# Side-chain replacements in a nanobody designed against TrmO

The target was tRNA (N6-threonylcarbamoyladenosine(37)-N6)-methyltransferase TrmO from Gammaproteobacteria.

Target sequence: MGLAALPGPASLAEGAADVVYAIRPIGWIRKDDDRTLIEVDERYQPALLGVEALDAIWVLYWFDRNDTPQQRAILQVHPRGNPENPLRGVFATRAPVRPNLIAMSRCRVLSVDGNRIEIDAIDAFPDTPVLDIKP

Starting nanobody sequence (both chains are numbered sequentially as shown): QVQLVESGGGLVQAGGSLRLSCAASGRTLSSYVVGWFRQAPGKEREFVAVVSRTGGDTDYAHSVKGRFTISRDNAKNTVYLQMNSLKPEDTAVYYCAVLQNFDSASLEAYWGQGTQVTVSS

In silico complex, binder last:
Amino acid sequence: MGLAALPGPASLAEGAADVVYAIRPIGWIRKDDDRTLIEVDERYQPALLGVEALDAIWVLYWFDRNDTPQQRAILQVHPRGNPENPLRGVFATRAPVRPNLIAMSRCRVLSVDGNRIEIDAIDAFPDTPVLDIKP
Amino acid sequence: QVQLVESGGGLVQAGGSLRLSCAASGRTLSSYVVGWFRQAPGKEREFVAVVSRTGGDTDYAHSVKGRFTISRDNAKNTVYLQMNSLKPEDTAVYYCAVLQNFDSASLEAYWGQGTQVTVSS
């Protein structure tokens, strides 16, 4: 947070804090009885070329269920909601509540079939939006 | 949707033991982080224990640490809460829940229906 009291453009500090970047899902988490899949939007299927040869990928996803002003404003948590754990800043945790609701998990690639990647496991709930995939 | 069913509750004398089970229907539980919570009459629901997907990491409320053990058997698609040295203050409805991840609180959890545990003095 910059200085709030600058003459004329008091919004200078607010203006820097107000920059917005847009992100769209590239796919979704699907969970069957015994399979976990990333279903990639067909528009992005060409981007999967070579993914089948990777041992593991980082999956970046969005905590869409926490996307409220109240939850995005939380900056400190007791991990696991256990008040006996020391208070930590959200950037020192993987808590779903945080200013930008980006999660990440490292997942083993089991197979790629068309626009679907089968992975070993991910904590994300079914139908969670996926933002990006990286080796 | 995950449908969770708790079992193993009942009436037990102080000092006794119970083992609660949490099973899922329609979905494998091994893909999820699972916690146990409890709610005594007139009180808010409180954290008891949590276990990671693999069973390698756990955490406990101070009031139960050393007495309760959370575990999972992914082959049986079941999570357990072994409760030993039970006290009257452990009396509550116990809920299992699927959590967003190991660091999460229960805010956006999927809940079971609960099982009553009553500990008599």

All structures and effects on binding described here were predicted by computation, not measured.

## 1. Leucine in place of Tyr32

In the starting design, Tyr32 of the binder's CDR1 lay against target Lys31, Phe125 and Pro126. With leucine there, the mutant ranked far worse and was discarded. It could not be placed reliably on the target, so its contacts were unknown. Leucine probably could not reproduce the broad, flat surface that tyrosine offered to the phenylalanine and proline rings.

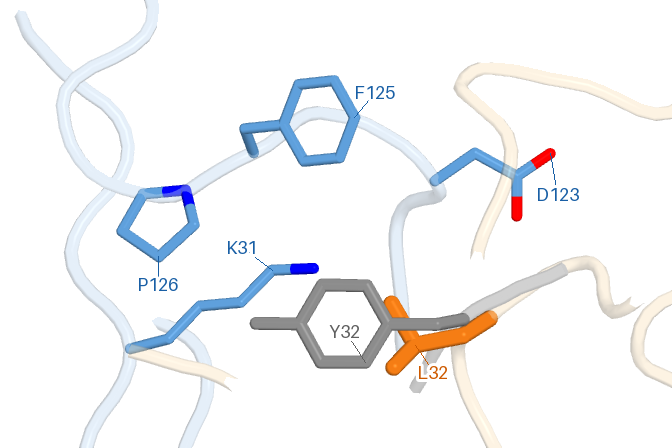
Leucine (orange) in place of Tyr32 (gray), with target Lys31, Asp123, Phe125 and Pro126 in blue. In every panel, a dashed line is a polar contact in that particular model; the text goes by what most predictions agree on, which may be fewer bonds.

## 2. Replacements at 32, 99 and 110

This mutant carried methionine in place of Tyr32 and, in CDR3, proline in place of Leu99 and leucine in place of Tyr110. Both tyrosines had rested on target Phe125, which Leu99 only grazed, and Tyr110 had hydrogen-bonded to target Arg65. Predicted binding was far weaker, and the starting design stood. No dependable complex emerged. Losing aromatic rings around Phe125 was a plausible cause, although proline might also have distorted the loop.

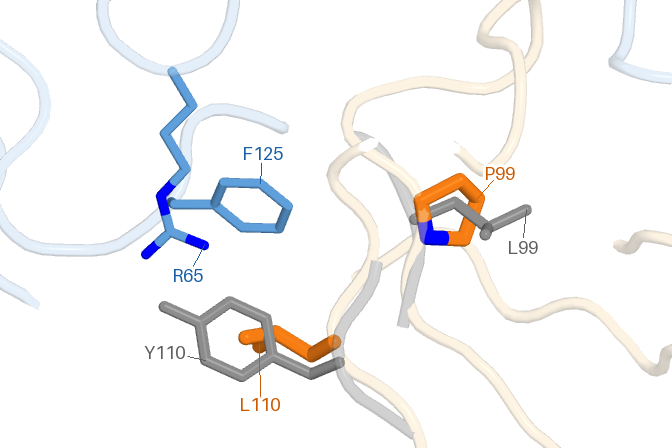
Leucine in place of Tyr110 and proline in place of Leu99, with target Arg65 and Phe125.

## 3. Replacements at 50, 107 and 110

Aspartate in place of Val50 in CDR2 was combined with isoleucine in place of Leu107 and leucine in place of Tyr110 in CDR3. On the target, Val50 had touched Arg80, Leu107 had touched Gln71, and Tyr110 had engaged Arg65 and Phe125. The mutant ranked far below the starting design and was dropped. Its binding mode was uncertain, and the cost of a new charge could not be separated from that of the other replacements.

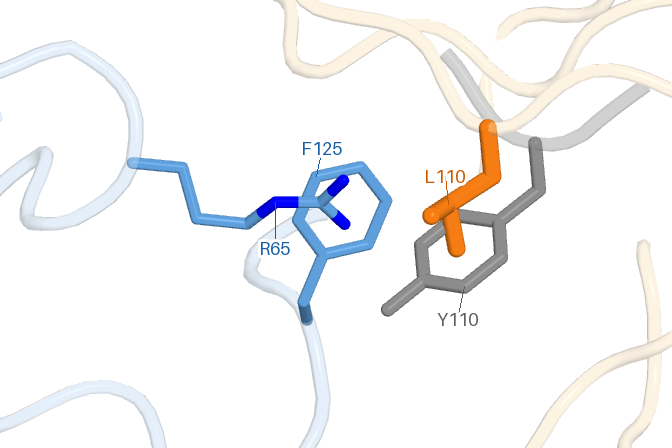
Leucine in place of Tyr110, beside target Arg65 and Phe125.

## 4. Glutamate in place of Asp103

Asp103 in CDR3 formed a salt bridge and a backbone-to-backbone hydrogen bond with target Arg80. It also lay against target Arg94 and hydrogen-bonded to its backbone. The glutamate mutant was predicted to bind far more weakly than the starting design and was not kept. No trustworthy structure was obtained. Because the charge was unchanged, the extra methylene presumably fitted poorly in the loop as it then stood.

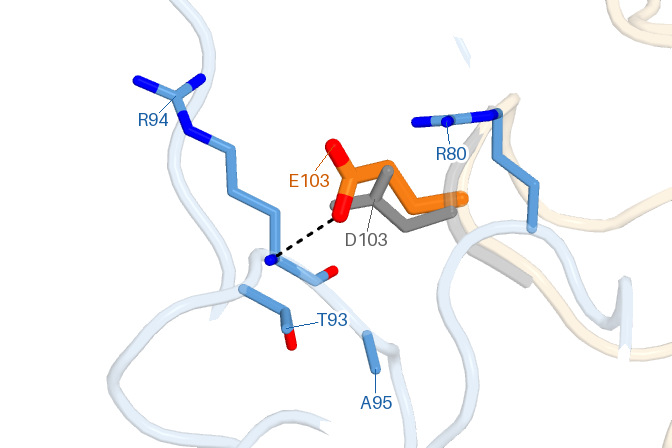
Glutamate in place of Asp103, with target Arg80, Thr93, Arg94 and Ala95.

## 5. Replacements at 99, 103 and 107

CDR3 received alanine in place of Leu99, glutamate in place of Asp103 and phenylalanine in place of Leu107. The old residues had, respectively, brushed target Phe125, held target Arg80 and Arg94, and touched target Gln71. This mutant ranked better and became the best design so far.

Glu103 kept the salt bridge and backbone bond to Arg80 and also packed against it. Ala99 made no lasting contact, and Phe107 only skimmed target Arg80 and Gly81. Binder Phe47 gained packing against target Gly81 and Pro83, while CDR1 lost some contacts with target Lys31 and Pro126. Since glutamate alone had been harmful, one or both accompanying replacements probably let the loop accommodate it.

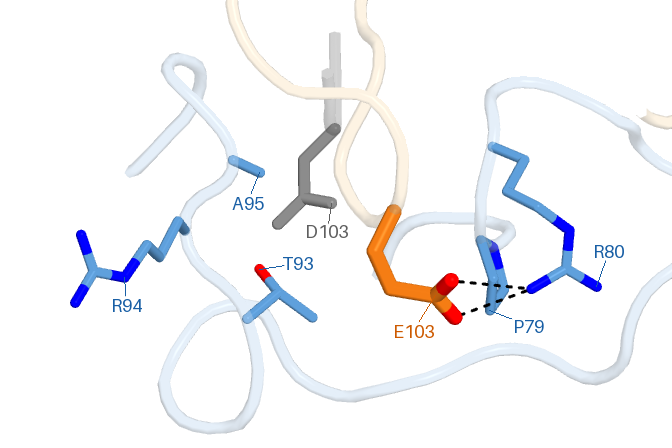
Glutamate in place of Asp103, with target Pro79, Arg80, Thr93, Arg94 and Ala95.

## 6. Replacements at 98, 102 and 104

The next mutant had leucine in place of Val98 and glycine in place of both Phe102 and Ser104, all in CDR3. Val98 had contacted target Phe125, Phe102 had leaned on target Arg80, and Ser104 had sat against target Arg94 and Ala95, hydrogen-bonding to the Arg94 backbone. It ranked far worse and was set aside.

Leu98 still reached Phe125, but Gly102 left Arg80, and Gly104 instead made a backbone bond to target Gly81. Binder Asp59 also lost its salt bridge to Arg80. The glycines may have both removed packing and loosened the loop, though no replacement was tested alone.

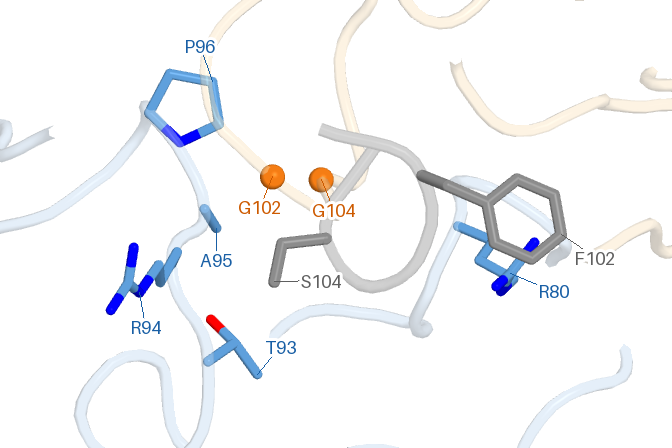
Glycine in place of Ser104 and Phe102, with target Arg80, Arg94, Ala95 and Pro96.

## 7. Alanine in place of Val98

Val98, at the base of CDR3, packed against target Phe125. Shortening it to alanine weakened predicted binding, so valine stayed. Ala98 had no consistent partner, and hydrogen bonds from binder Arg27, Gln100 and Ala105 to the target disappeared. A methyl group was apparently too short to reach the ring.

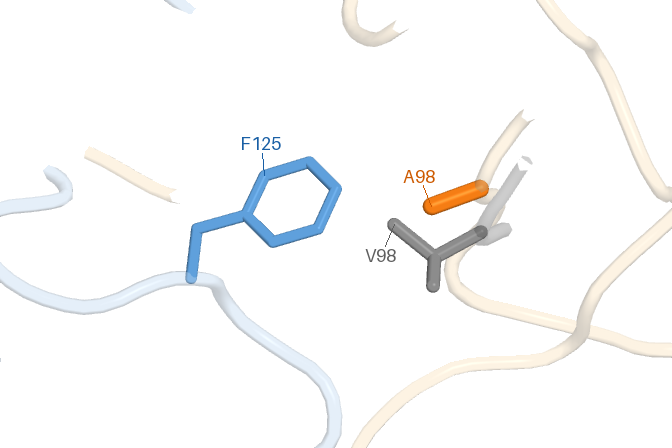
Alanine in place of Val98, with target Phe125.

## 8. Threonine in place of Ser104

Binder Ser104 fitted against target Arg94 and Ala95 and hydrogen-bonded to the Arg94 backbone. The threonine mutant ranked far below the best design so far and was abandoned. Its position on the target was unresolved. Threonine retains a hydroxyl, so its added methyl may have crowded this close approach to the target backbone.

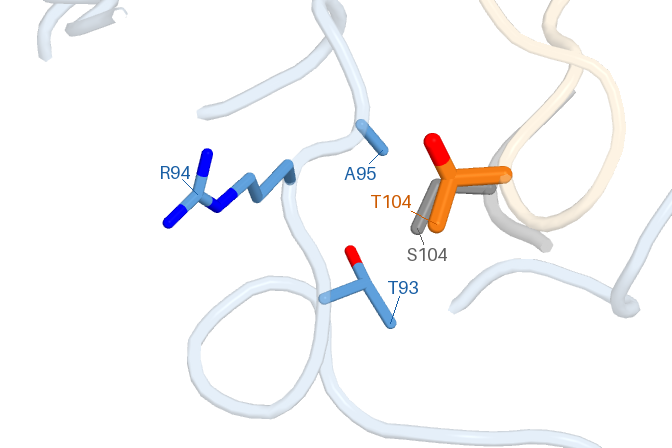
Threonine in place of Ser104, with target Thr93, Arg94 and Ala95.

## 9. Replacements at 53, 106 and 107

Isoleucine in place of Arg53 in CDR2 accompanied glycine in place of Ser106 and leucine in place of Phe107 in CDR3. Ser106 had rested on target Pro96, whereas Arg53 had only marginal contact with target Asp123, as had Phe107 with target Arg80 and Gly81. Predicted binding fell sharply, and none of the replacements was retained. Without a reliable model of the complex, the contacts could not explain the loss.

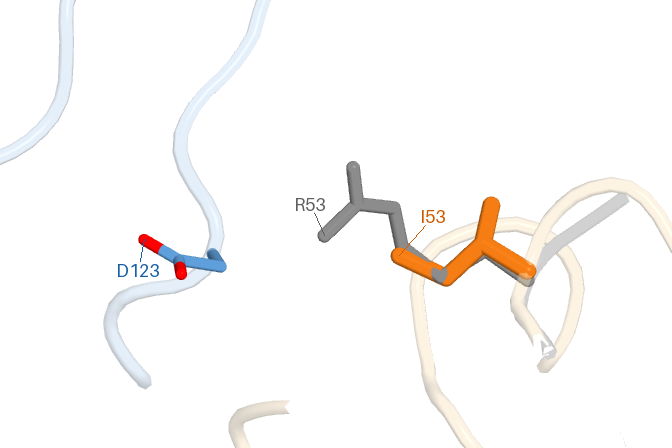
Isoleucine in place of Arg53 near target Asp123, with the mutant superposed on the earlier design's pose.

## 10. Glutamate in place of Arg27

Arg27 in CDR1 hydrogen-bonded to the backbone of target Lys31 and touched target Pro126. The glutamate mutant was predicted to bind more tightly and became the best design so far. Glu27 preserved the Pro126 contact and formed a salt bridge with Lys31, to which binder Tyr32 now hydrogen-bonded. Exchanging a positive charge for a negative one beside the lysine was the likely benefit.

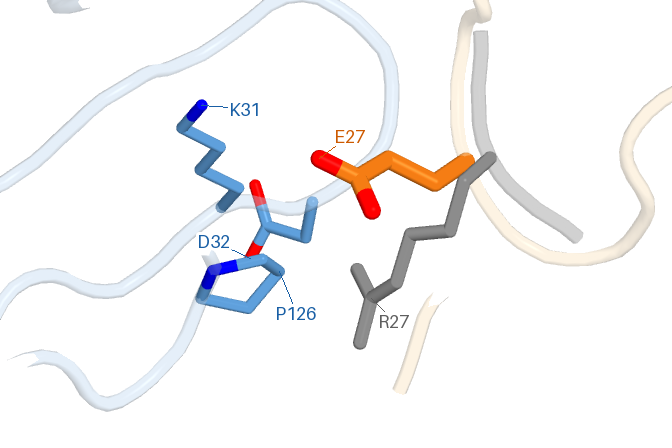
Glutamate in place of Arg27, with target Lys31, Asp32 and Pro126.

## 11. Lysine in place of Tyr110

Binder Tyr110 hydrogen-bonded to target Arg65 and lay against target Phe125. Lysine ranked far worse, and tyrosine was retained. Lys110 found no stable contact, binder Glu27 lost its salt bridge, and binder Glu108 lost contacts with target Asn66 and Gln71. A flexible cation was probably a poor substitute for a ring next to Phe125, and Arg65 may have repelled it.

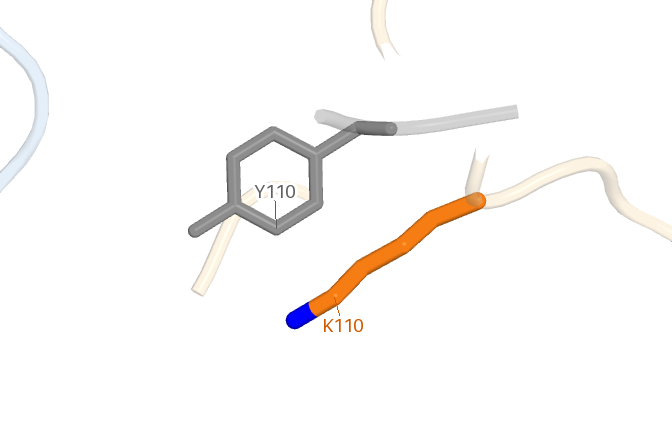
Lysine in place of Tyr110, with the old binder superposed on the new pose and no target residue near enough to draw.

## 12. Aspartate in place of Glu103

Binder Glu103 held target Arg80 through a salt bridge, a backbone hydrogen bond and packing. Restoring aspartate gave a mutant that ranked worse, so glutamate remained. Asp103 kept the polar interactions but not the packing. In the loop containing Ala99 and Phe107, the longer side chain thus seemed useful for lying along the arginine.

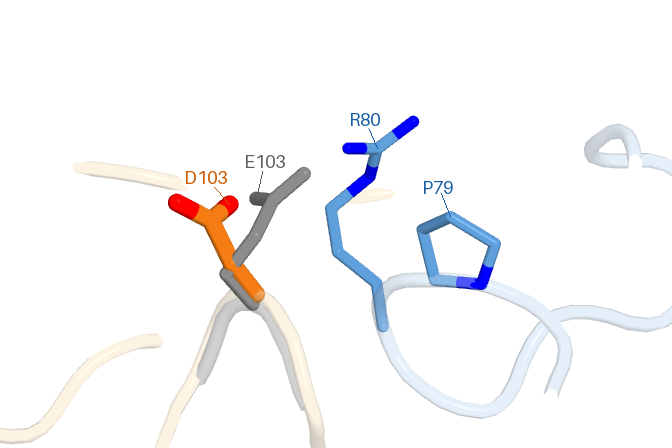
Aspartate in place of Glu103, with target Pro79 and Arg80.

## 13. Replacements at 27, 59 and 98

This mutant combined glutamine in place of Glu27, histidine in place of Asp59 and leucine in place of Val98. Asp59 in CDR2 had salt-bridged target Arg80 and hydrogen-bonded to target Asn82 and Asn85. Glu27 had paired with target Lys31, and Val98 had touched target Phe125. Binding was predicted to be weaker, and the best design so far was unchanged.

Gln27 and His59 kept their packing, and His59 hydrogen-bonded to Arg80 and the asparagines, but neither formed a salt bridge. Leu98 still met Phe125. The lost charge pairs offered a likely explanation, although individual contributions were not isolated.

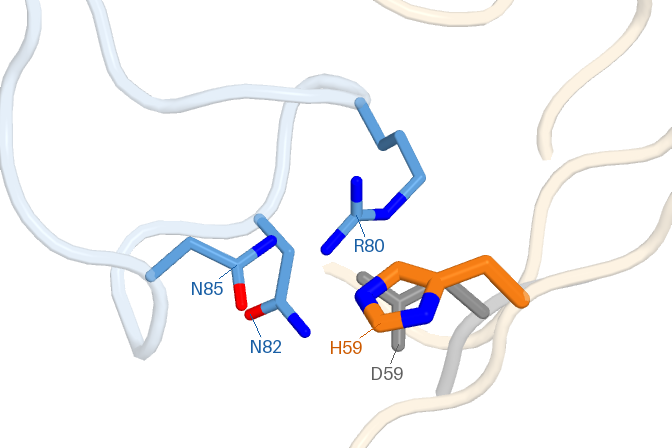
Histidine in place of Asp59, with target Arg80, Asn82 and Asn85.

## 14. Methionine in place of Gln100

Gln100 in CDR3 nestled among target Phe63, Asp123 and Phe125, hydrogen-bonding to target Tyr61 and the Asp123 backbone. Methionine ranked far worse and was rejected. It touched target Asp123, Ala124 and Phe125 but made no hydrogen bonds, and binder Glu27 and Tyr32 lost their polar links to target Lys31. Despite its aromatic lining, this site appeared to need the amide.

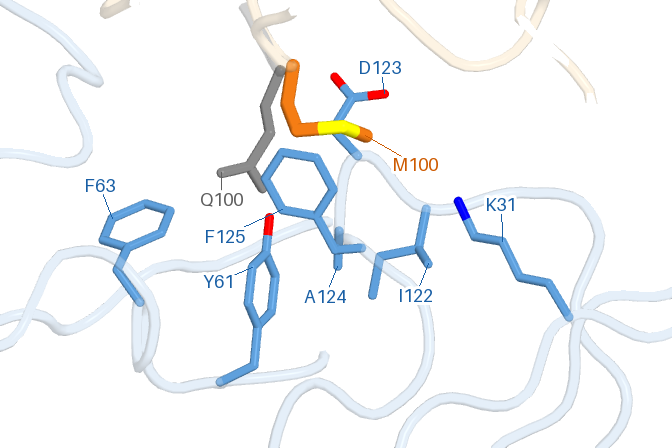
Methionine in place of Gln100, with target residues including Tyr61, Phe63, Asp123, Ala124 and Phe125.

## 15. Tyrosine in place of Arg53

Binder Arg53 made only glancing contact with target Asp123. With tyrosine there, the mutant was predicted to bind far more weakly, so arginine stayed. No well-defined complex was found. So slight a contact did not account for so large a loss, though longer-range attraction between arginine and Asp123 might have mattered.

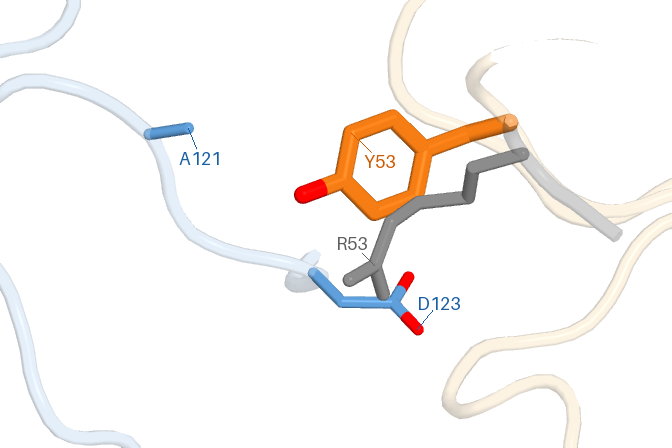
Tyrosine in place of Arg53, with target Ala121 and Asp123.

## 16. Glutamate in place of Asp59

Binder Asp59 paired with target Arg80 and hydrogen-bonded to target Asn82 and Asn85. Lengthening it to glutamate gave a far worse ranking, and the replacement was not adopted. Glu59 reproduced those contacts, but the backbone bond from binder Tyr60 to Asn82 vanished, as did contacts of binder Glu108 and Ala109 with target Asn66 and Phe125, respectively. The longer side chain may have kept its partners by displacing the binder.

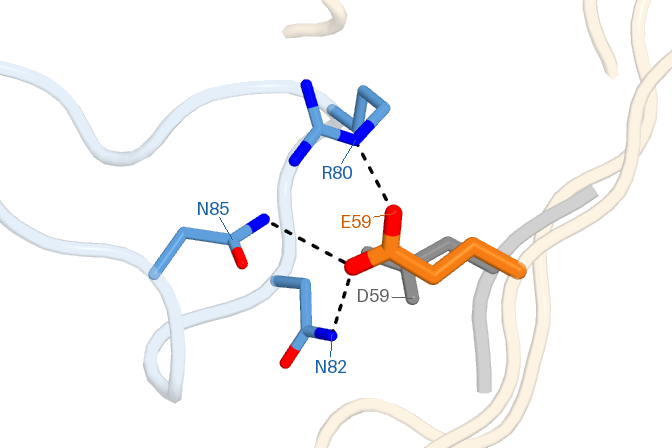
Glutamate in place of Asp59, with target Arg80, Asn82 and Asn85.

## 17. Replacements at 27, 53 and 104

The binder received aspartate in place of Glu27, alanine in place of Arg53 and asparagine in place of Ser104. On the target, Glu27 had engaged Lys31 and Pro126, Arg53 had grazed Asp123, and Ser104 had met Arg94 and Ala95. The mutant ranked far worse and was discarded.

Asp27 and Asn104 preserved their predecessors' contacts, with Asn104 also reaching target Thr93, while Ala53 made no persistent contact. Binder Gln100 lost its hydrogen bond to target Tyr61. Extra bulk at 104 or removal of the arginine could have contributed, but the contacts did not single out a cause.

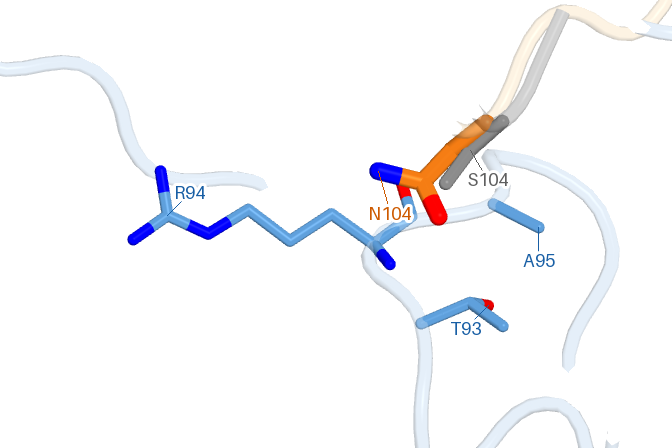
Asparagine in place of Ser104, with target Thr93, Arg94 and Ala95.

## 18. Replacements at 53, 59 and 107

Serine in place of Arg53 was combined with tyrosine in place of both Asp59 and Phe107. Asp59 had bonded to target Arg80, Asn82 and Asn85, while the other two lay at the fringe of the interface. Predicted binding was far weaker, and the mutant was not carried forward. It could not be positioned with any certainty. Exchanging a small acid for a bulky ring at 59 was one possible cause, and losing Arg53 was another.

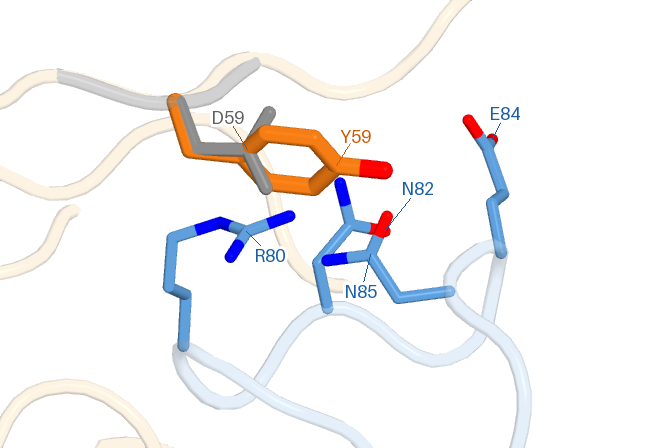
Tyrosine in place of Asp59 near target Arg80, Asn82, Glu84 and Asn85, with the mutant superposed on the earlier design's pose.

## The final design and what the predictions favored

The best design overall was mutant 10: QVQLVESGGGLVQAGGSLRLSCAASGETLSSYVVGWFRQAPGKEREFVAVVSRTGGDTDYAHSVKGRFTISRDNAKNTVYLQMNSLKPEDTAVYYCAVAQNFESASFEAYWGQGTQVTVSS

It carried glutamate in place of Arg27, alanine in place of Leu99, glutamate in place of Asp103 and phenylalanine in place of Leu107. It ranked far better than the starting design, and its interface was modelled with confidence.

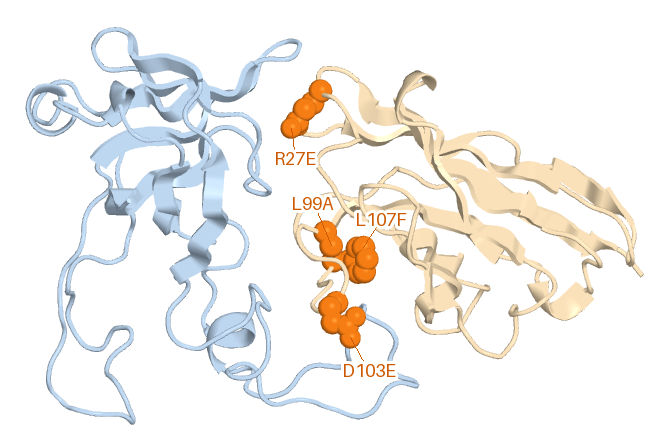
The final complex, with the target pale blue, the binder pale orange and side chains that differ from the start as orange spheres.

The predictions favored acidic binder residues facing the target's basic ones: Glu27 at Lys31, and Asp59 and Glu103 at Arg80. Length mattered as well as charge. Position 59 preferred aspartate, whereas position 103 preferred glutamate only once Ala99 and Phe107 were present.

Around target Phe125, the predictions favored tyrosines at binder positions 32 and 110, a nonpolar side chain larger than alanine at 98, and the hydrogen-bonding amide of Gln100. Small, polar Ser104 suited the backbone of target Arg94. Arg53 was best left alone despite its sparse contacts, since every mutant lacking it ranked far worse.

The predictions argued against removing these rings, acids or the amide, enlarging residues 59 or 104, and placing lysine at 110. Mutants with new glycines in CDR3 also ranked far worse, although these always carried other replacements.